Substitutions in a nanobody designed against a DUF3168 domain-containing protein

The nanobody covered a surface of the DUF3168 domain-containing protein made up of strands, neighboring loops and part of a helix, with both nonpolar and charged side chains. All structures and binding outcomes described here came from computation, not experiment.

Target sequence: MNQITTQLNRIIARLKLNEKLSKVKFIREHGNHSAEVNLTEFLAVVAVTDTSLSKKFVGDYLSPTVKGERFVAKVQIFVYAPSSENGNGLSEVTCEILQGLKKADTEKIIYDTSVSAIDFDNDMNAIYRKVEFTMEFCLCEEV

Starting nanobody sequence: EVQLVESGGGLVQAGGSLRLSCVASGITYGLNAMAWYRQPPGNERDWVATIVNEMLLYADSVKGRFTVSRDNAKNTLYLQMNSLEPEDTATYYCWDFWNRIWGQGTLVTVSS

A model of the two together, with the target as the first chain:
């Protein structure tokens, strides 16, 4: 569990180093955001939606004393455009996030990346696109 | 299809150093769970070192002398072997835990 959060936080931190994303606010889904806040800047809300065992491997000895299990986590990034811009730049910011994920993934643990159609979120009073991807990681324990 | 090719083996005097490489091809993800094994002449394969995520694990017989590392940009796993002893003589293999594939091996001979 901590390994999932750690890996995701590293990827997001690297993504935020991209100058073209410097004005996009990144938050976690469990962070505080209000439905009554009118967006004045782009907002990227990052959530882990599912974690499961990889079907390829369930338990394996990585050494005589350490056992590992391969997990996958599904991640969503909701990219909201400020309503004052009439949605301008939403596709461009989303594209920069996609390209940035490739650069940020130095461990090569991200795959199956996709982008949704534009939709409207009544609570955020904003249009958005959803970027989805899968992360792979190993959970390791001494035995 | 994934393939692993080891290189860097050879003949070296005791106390010397060698750096082994294992190049992976056909992968779309990083070398995040990899190991080195060795097979001394006439013996079974023995575990040498493992790298998983950021964790490094070593057999007691090589601790402090060997270092495993990787470069995911080059799809390459490394084994730096220092202070080599004749008992390190073996064919060295890399192993990919995710794909369960061995390389073909590279021979290291350490002379007295």
């Amino acid at each position: 569990m901590n390994q999932i959060t750690t890996q995701l936080n590293r990827i997001i931190a690297r993504l935020k180093l991209n100058e073209k994303l410097s004005k996009v606010k990144f938050i976690r889904e469990h962070g505080n955001h209000s439905a009554e806040v009118n967006l004045t800047e782009f907002l990227a809300v990052v959530a882990v939606t599912d974690t499961s065992l990889s079907k390829k491997f369930v338990g394996d000895y990585l050494s005589p004393t350490v056992k590992g299990e391969r997990f996958v986590a599904k991640v969503q990034i909701f990219v909201y455009a400020p309503s004052s811009e009439n949605g301008n730049g939403l596709s461009e910011v989303t594209c920069e996030i996609l390209q940035g994920l490739k650069k940020a993934d130095t461990e090569k643990i991200i795959y199956d990346t996709s982008v949704s159609a534009i939709d409207f979120d009544n609570d955020m009073n904003a249009i958005y696109r959803k970027v989805e991807f899968t992360m792979e990681f190993c959970l390791c324990e001494e035995v | 299809e994934v393939q692993l090719v080891e290189s860097g083996g050879g003949l070296v005097q005791a106390g010397g150093s060698l750096r082994l490489s294992c190049v992976a091809s056909g992968i779309t993800y990083g070398l995040n769970a990899m190991a080195w094994y060795r097979q001394p002449p006439g013996n079974e394969r023995d575990w040498v070192a493992t790298i998983v995520n950021e964790m490094l694990l070593y057999a007691d017989s090589v601790k402090g002398r060997f270092t495993v590392s990787r470069d995911n940009a080059k799809n390459t796993l490394y084994l730096q072997m220092n202070s080599l002893e004749p008992e390190d003589t073996a064919t060295y293999y890399c192993w990919d835990f995710w794909n369960r594939i061995w390389g073909q091996g590279t021979l290291v001979t350490v002379s007295s």

Residues were numbered sequentially along each chain, not by an antibody scheme, and all substitutions were in the nanobody. At the start, its CDR1 loop hydrogen-bonded to target E107 and K108. CDR2 lay across target L62, V66, C138 and C140 and formed a salt bridge with R10, while CDR3 met target F57, D60, L62, R70 and C138. Each variant was made from, and compared with, the best design so far, initially the starting nanobody.

N99Q, in CDR3, left predicted binding about the same. Neither amide side chain made a steady contact with the target, so the extra length apparently gained nothing.

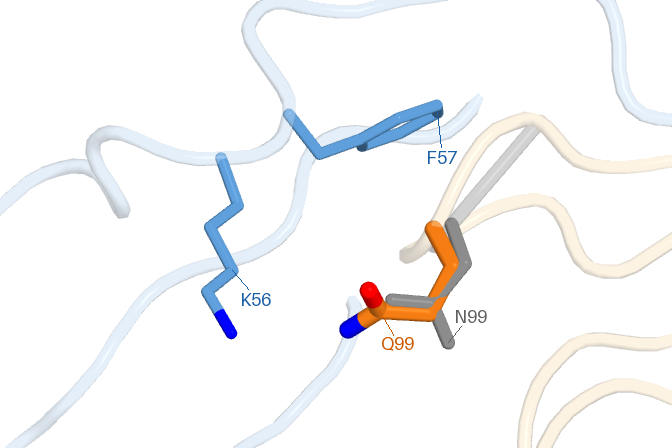
N99Q near target K56 and F57, with the old side chain gray, the new one orange and target residues blue. Throughout, dashed lines are the polar contacts of just the one model drawn; the text goes by what most predictions agree on, which may be fewer bonds.

Y29W, in CDR1, also made little difference to predicted binding. The tyrosine had only grazed target K108, whereas the larger tryptophan rested against target R70. Nanobody G30 lost its backbone hydrogen bond to K108, which may have offset the new contact.

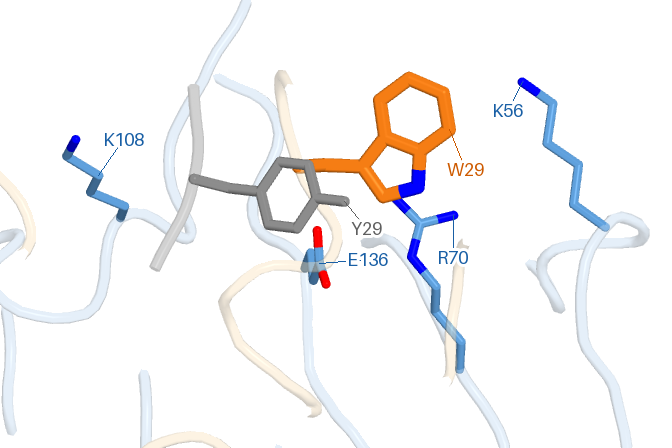
Y29W with target K56, R70, K108 and E136.

Y29F/G30F/W98S, spanning CDR1 and CDR3, weakened predicted binding. The variant could not be placed reliably on the target, so its contacts were unknown. Serine would offer little of the surface that W98 had laid against target F57, R70 and C138, and phenylalanine might crowd the backbone bond from G30 to target K108. Their effects could not be separated.

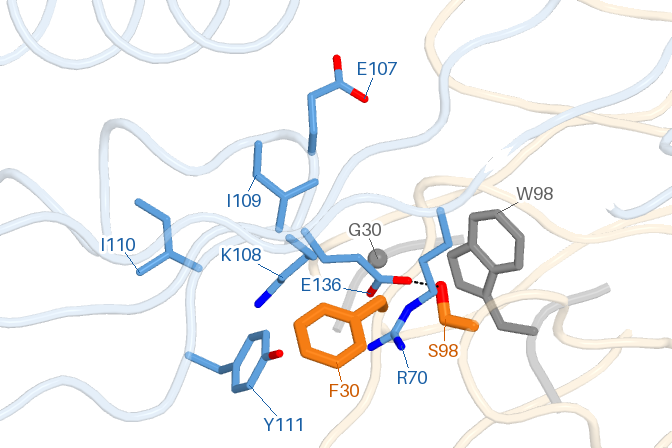
G30F and W98S with target R70, E107 to Y111 and E136.

With G30M/L57Y/N99T, one substitution in each CDR, predicted binding was far weaker. No dependable binding arrangement emerged. The variant put a side chain on the flexible glycine next to target K108 and enlarged the leucine that had touched target V66. Either might have disturbed the fit, and a contribution from N99T could not be excluded.

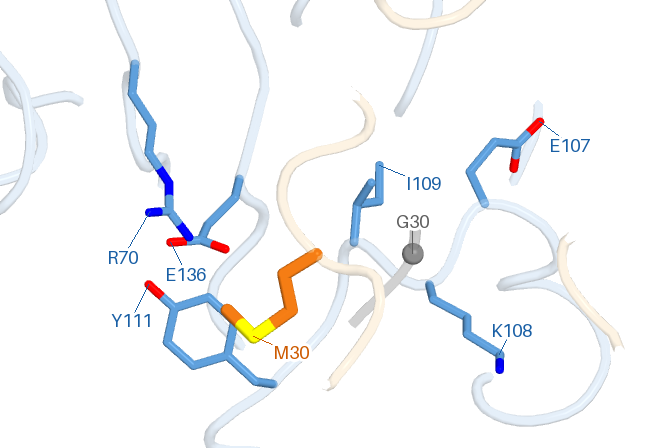
G30M, laid onto the earlier design's pose, near target R70, E107, K108, I109 and E136.

G30Q/N32Y/R100W, in CDR1 and CDR3, gave weaker predicted binding. The original residues had supplied hydrogen bonds to the backbone of target K108 and E107 and a salt bridge to D60, which tryptophan cannot form. The variant's placement was uncertain, and no single substitution could be blamed.

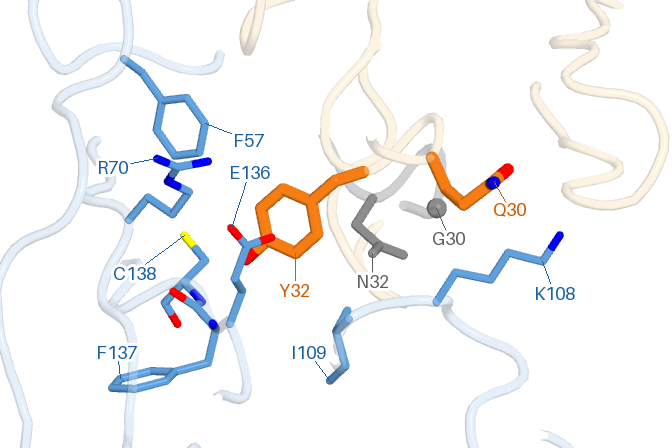
G30Q and N32Y with target F57, R70, K108, I109 and E136 to C138.

F97I, in CDR3, produced no clear change in predicted binding. Isoleucine kept the contact with target L62 and added one with D60, suggesting that an aromatic ring was not required. Nanobody W98 and E54 gained some packing, while N32 lost its hydrogen bond to target E107.

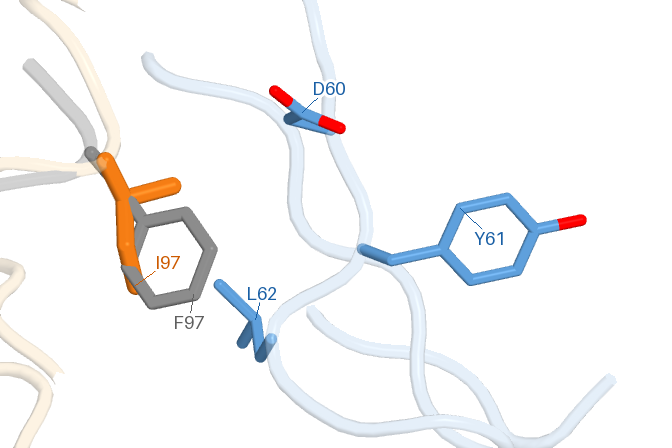
F97I beside target D60, Y61 and L62.

Predicted binding held roughly level with E54D/L57V/F97Y, in CDR2 and CDR3. The shorter aspartate kept the salt bridge to target R10 without lying close to the like-charged E107, and valine still reached target V66. Tyrosine added a contact with target F57 and a hydrogen bond to the L62 backbone, but nanobody R100 lost its salt bridge. Gains and losses may have canceled.

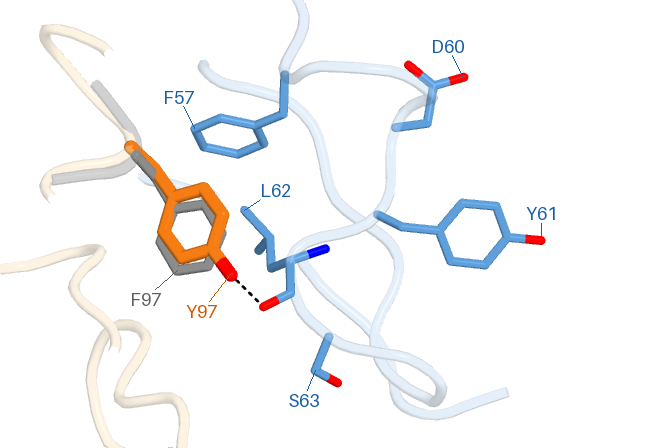
F97Y with target F57 and D60 to S63.

R100K, in CDR3, left predicted binding essentially unchanged. Arginine had formed a salt bridge with target D60, whereas lysine kept the positive charge but only brushed D60 and F57. That bridge therefore seemed to contribute little.

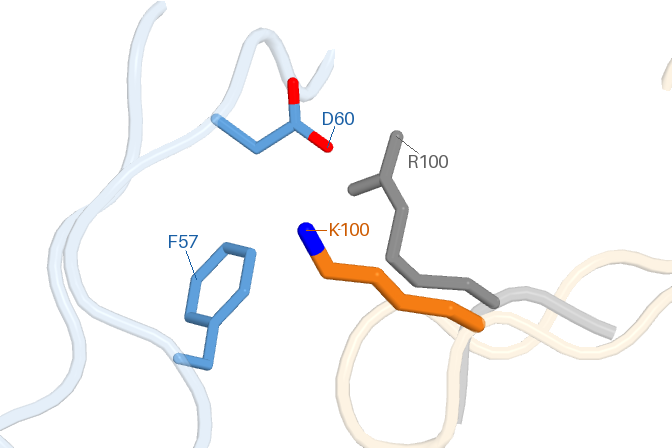
R100K near target F57 and D60.

N53V/W98E/R100S, in CDR2 and CDR3, led to weaker predicted binding. N53 had hydrogen-bonded to the backbone of target C138, W98 had covered F57, R70 and C138, and R100 had paired with D60. Putting a charged glutamate against that partly nonpolar patch was a plausible cause, but it was not isolated, and the modelled complex was too uncertain to show new contacts.

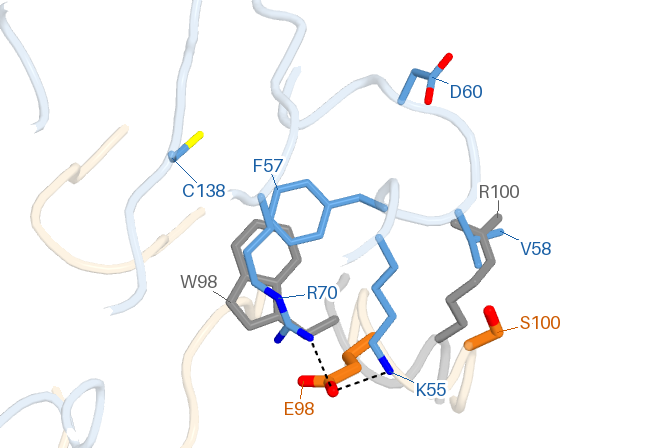
W98E and R100S with target K55, F57, V58, D60, R70 and C138.

F97L, in CDR3, weakened predicted binding. Phenylalanine had rested on target L62, and the leucine variant found no reliable position on the target. Isoleucine, equally large and similarly nonpolar, had been tolerated, so the contacts did not explain this result.

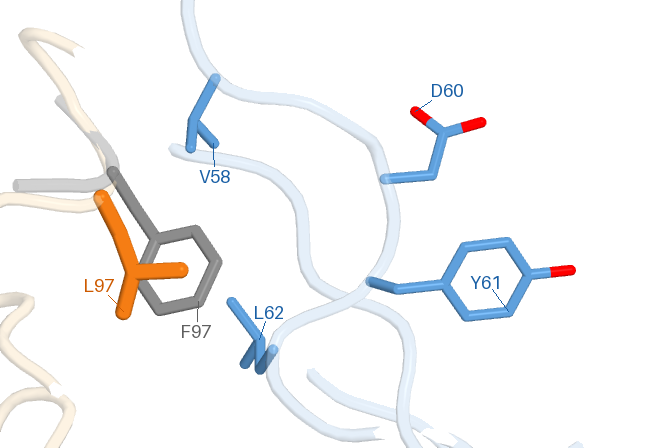
F97L near target V58, D60, Y61 and L62.

A33W, in CDR1, strengthened predicted binding and became the best design so far. Alanine had made no steady contact. Tryptophan spread across target F57, L62, G68, R70 and C138 and hydrogen-bonded to E136. It probably filled unused space over the strands, where an indole can both bury nonpolar surface and donate a hydrogen bond. Nanobody W47 also gained a bond to the target L62 backbone, while G30 and N75 lost theirs to K108.

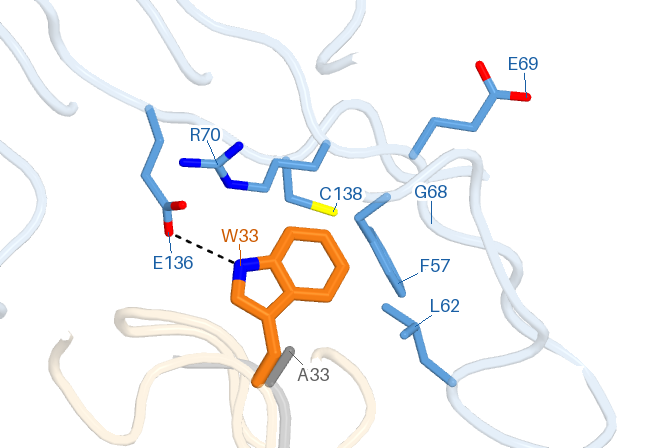
A33W among target F57, L62, G68, E69, R70, E136 and C138.

Adding Y29R, in CDR1, made predicted binding stronger, and this variant was carried forward. The tyrosine had no steady contact in this background and arginine only skimmed target K108, so direct contacts did not account for the gain. The effect may have been indirect: nanobody N32 switched its hydrogen bond from target E107 to E136, W33 reached G59, and N53 met I109.

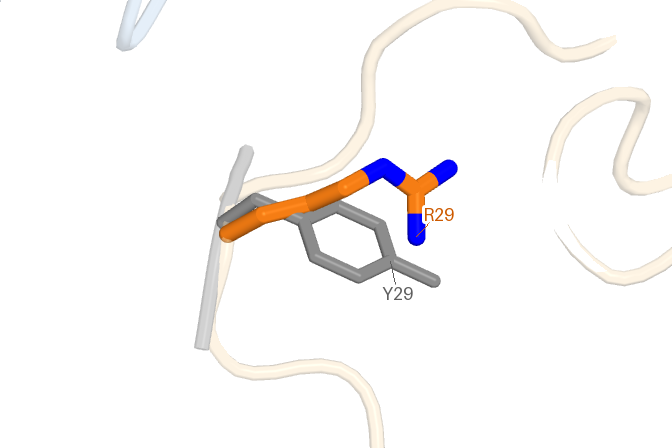
Y29R, with no target residue close enough to be drawn.

N53Y, in CDR2, had little effect on predicted binding. Asparagine had hydrogen-bonded to target Q7 and touched I109. Tyrosine lay along I109, E136, F137 and C138 and hydrogen-bonded to E136, but nanobody N32 and W33 lost their bonds to that glutamate. The tyrosine seemed to exchange interactions more than add them.

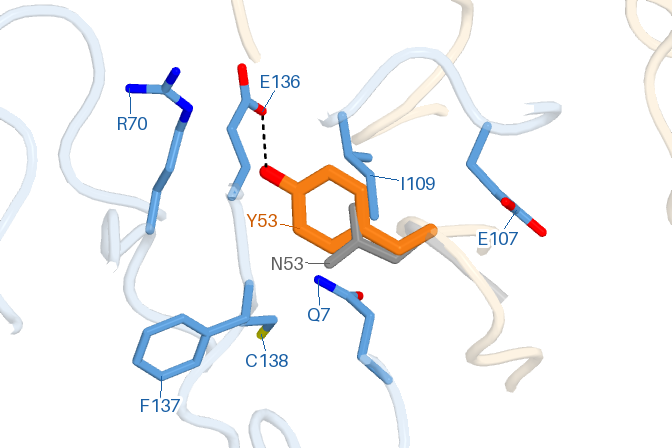
N53Y with target Q7, R70, E107, I109 and E136 to C138.

N53T/E54F/F97I, in CDR2 and CDR3, yielded stronger predicted binding and became the best design so far. Threonine touched target I109 and E136, giving up the bond to Q7. E54 had paired with target R10 but sat near the like-charged E107. Phenylalanine removed both charge interactions and nestled against Q7, R10, I11 and R14 of the helix and E107 and I109 of the loop. Isoleucine kept target D60 and L62 but lost F57. F97I alone had been neutral in the starting design, hinting at the CDR2 pair, though neither was tested alone.

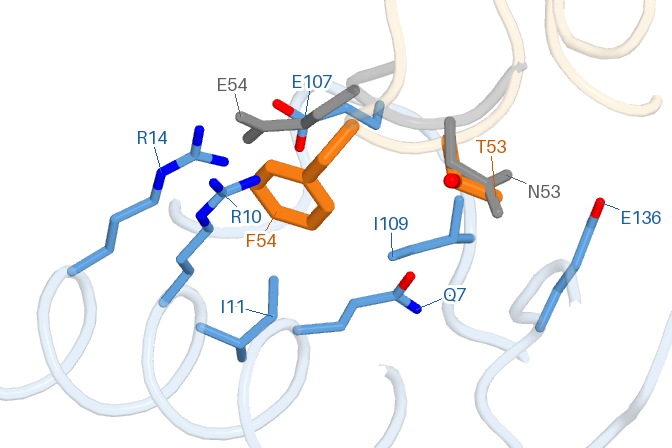
N53T and E54F with target Q7, R10, I11, R14, E107, I109 and E136.

T53I, in CDR2, kept predicted binding at about the same level. Isoleucine retained the contacts with target I109 and E136 and added F137, while nanobody F54 lost touch with I109. The threonine hydroxyl appeared dispensable.

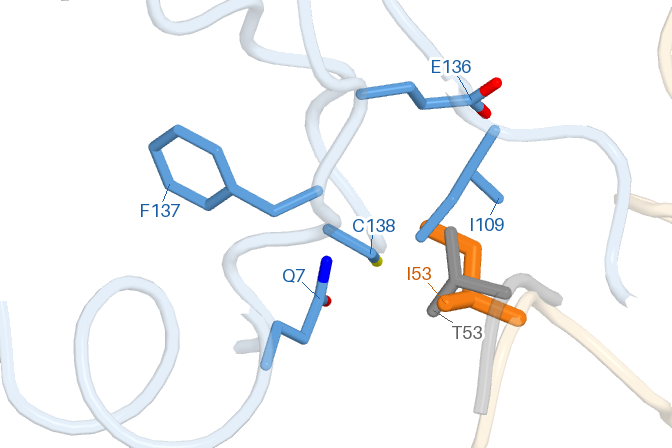
T53I with target Q7, I109 and E136 to C138.

Predicted binding barely moved with F54Q, in CDR2. Glutamine still lay against target Q7, R10 and E107 but did not reach I11, R14 or I109. The ring's wider coverage was thus apparently not essential.

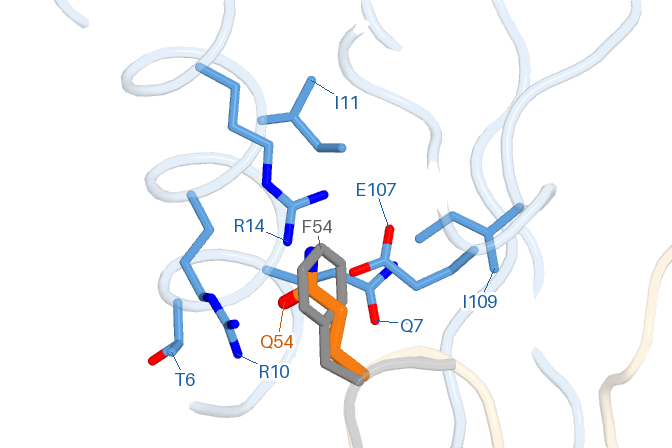
F54Q with target T6, Q7, R10, I11, R14, E107 and I109.

F54L, at the same position, likewise left predicted binding about where it was. Leucine touched the same target residues as glutamine had. Phenylalanine, glutamine and leucine are all uncharged, so removing the charge near target E107 may have mattered more than ring packing. This remained tentative, since E54D had eased that proximity in an earlier combination without a net gain.

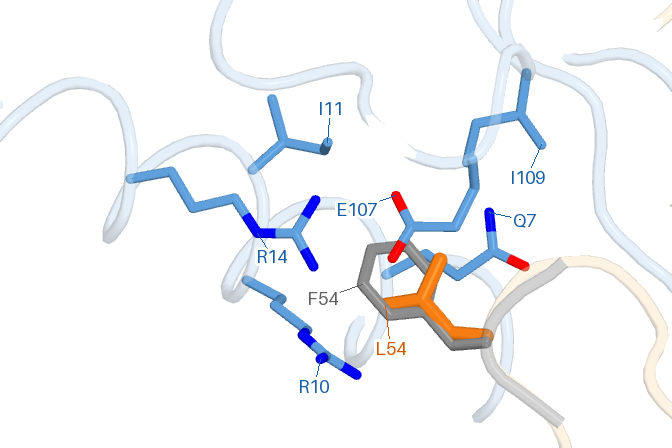
F54L with target Q7, R10, I11, R14, E107 and I109.

T28Y, in CDR1, brought no appreciable change in predicted binding. Both side chains made only glancing contact with target K108, so the ring seemed to find nothing further to cover.

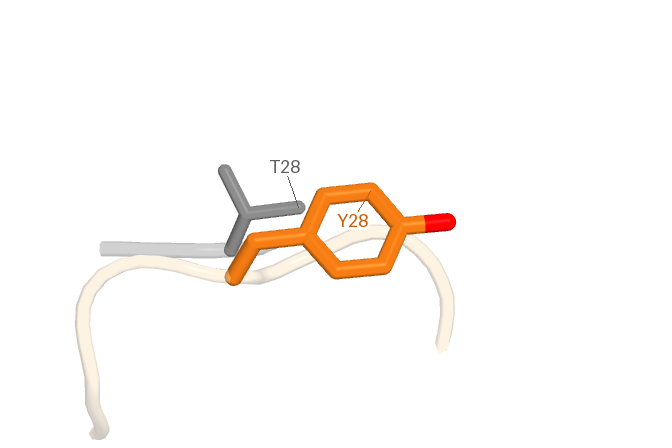
T28Y, with no target residue near enough to be shown.

The best design overall carried Y29R/A33W/N53T/E54F/F97I. Its predicted binding was far stronger than that of the starting nanobody, and its interface was modelled with confidence.

Final nanobody sequence: EVQLVESGGGLVQAGGSLRLSCVASGITRGLNWMAWYRQPPGNERDWVATIVTFMLLYADSVKGRFTVSRDNAKNTLYLQMNSLEPEDTATYYCWDIWNRIWGQGTLVTVSS

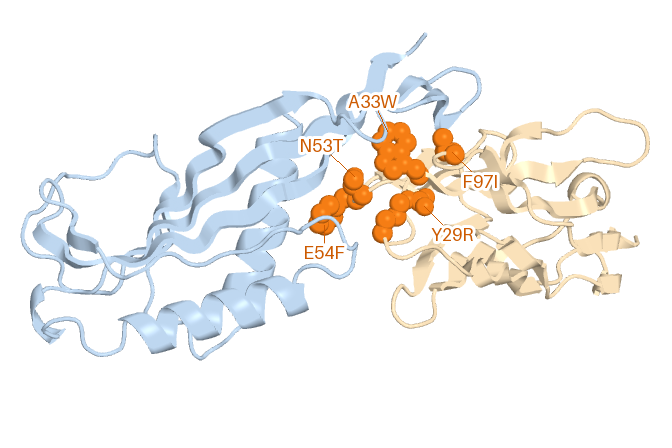
The final complex, with the target pale blue, the nanobody pale orange and side chains that differ from the start as orange spheres.

The predictions favored broad coverage of the target patch around F57, L62, R70 and C138. The clearest support was for tryptophan at nanobody position 33, which also hydrogen-bonded to target E136. Nanobody W98, V52, M55, L57 and I97 supplied surrounding nonpolar contacts, and W47, T50, N32 and N72 hydrogen-bonded to the target backbone. Position 54, facing the helix and E107, appeared suited to an uncharged side chain, with phenylalanine, leucine and glutamine comparable. Position 53 accepted varied uncharged residues, position 97 accepted phenylalanine, isoleucine or, in combination, tyrosine, and position 100 accepted arginine or lysine. Arginine was favored at position 29 for no clear structural reason.

The predictions disfavored leucine at nanobody position 97, and added contacts alone often brought no gain. Every variant that replaced G30 or W98 had weaker predicted binding, so keeping both was the cautious choice, although each was changed only alongside other residues.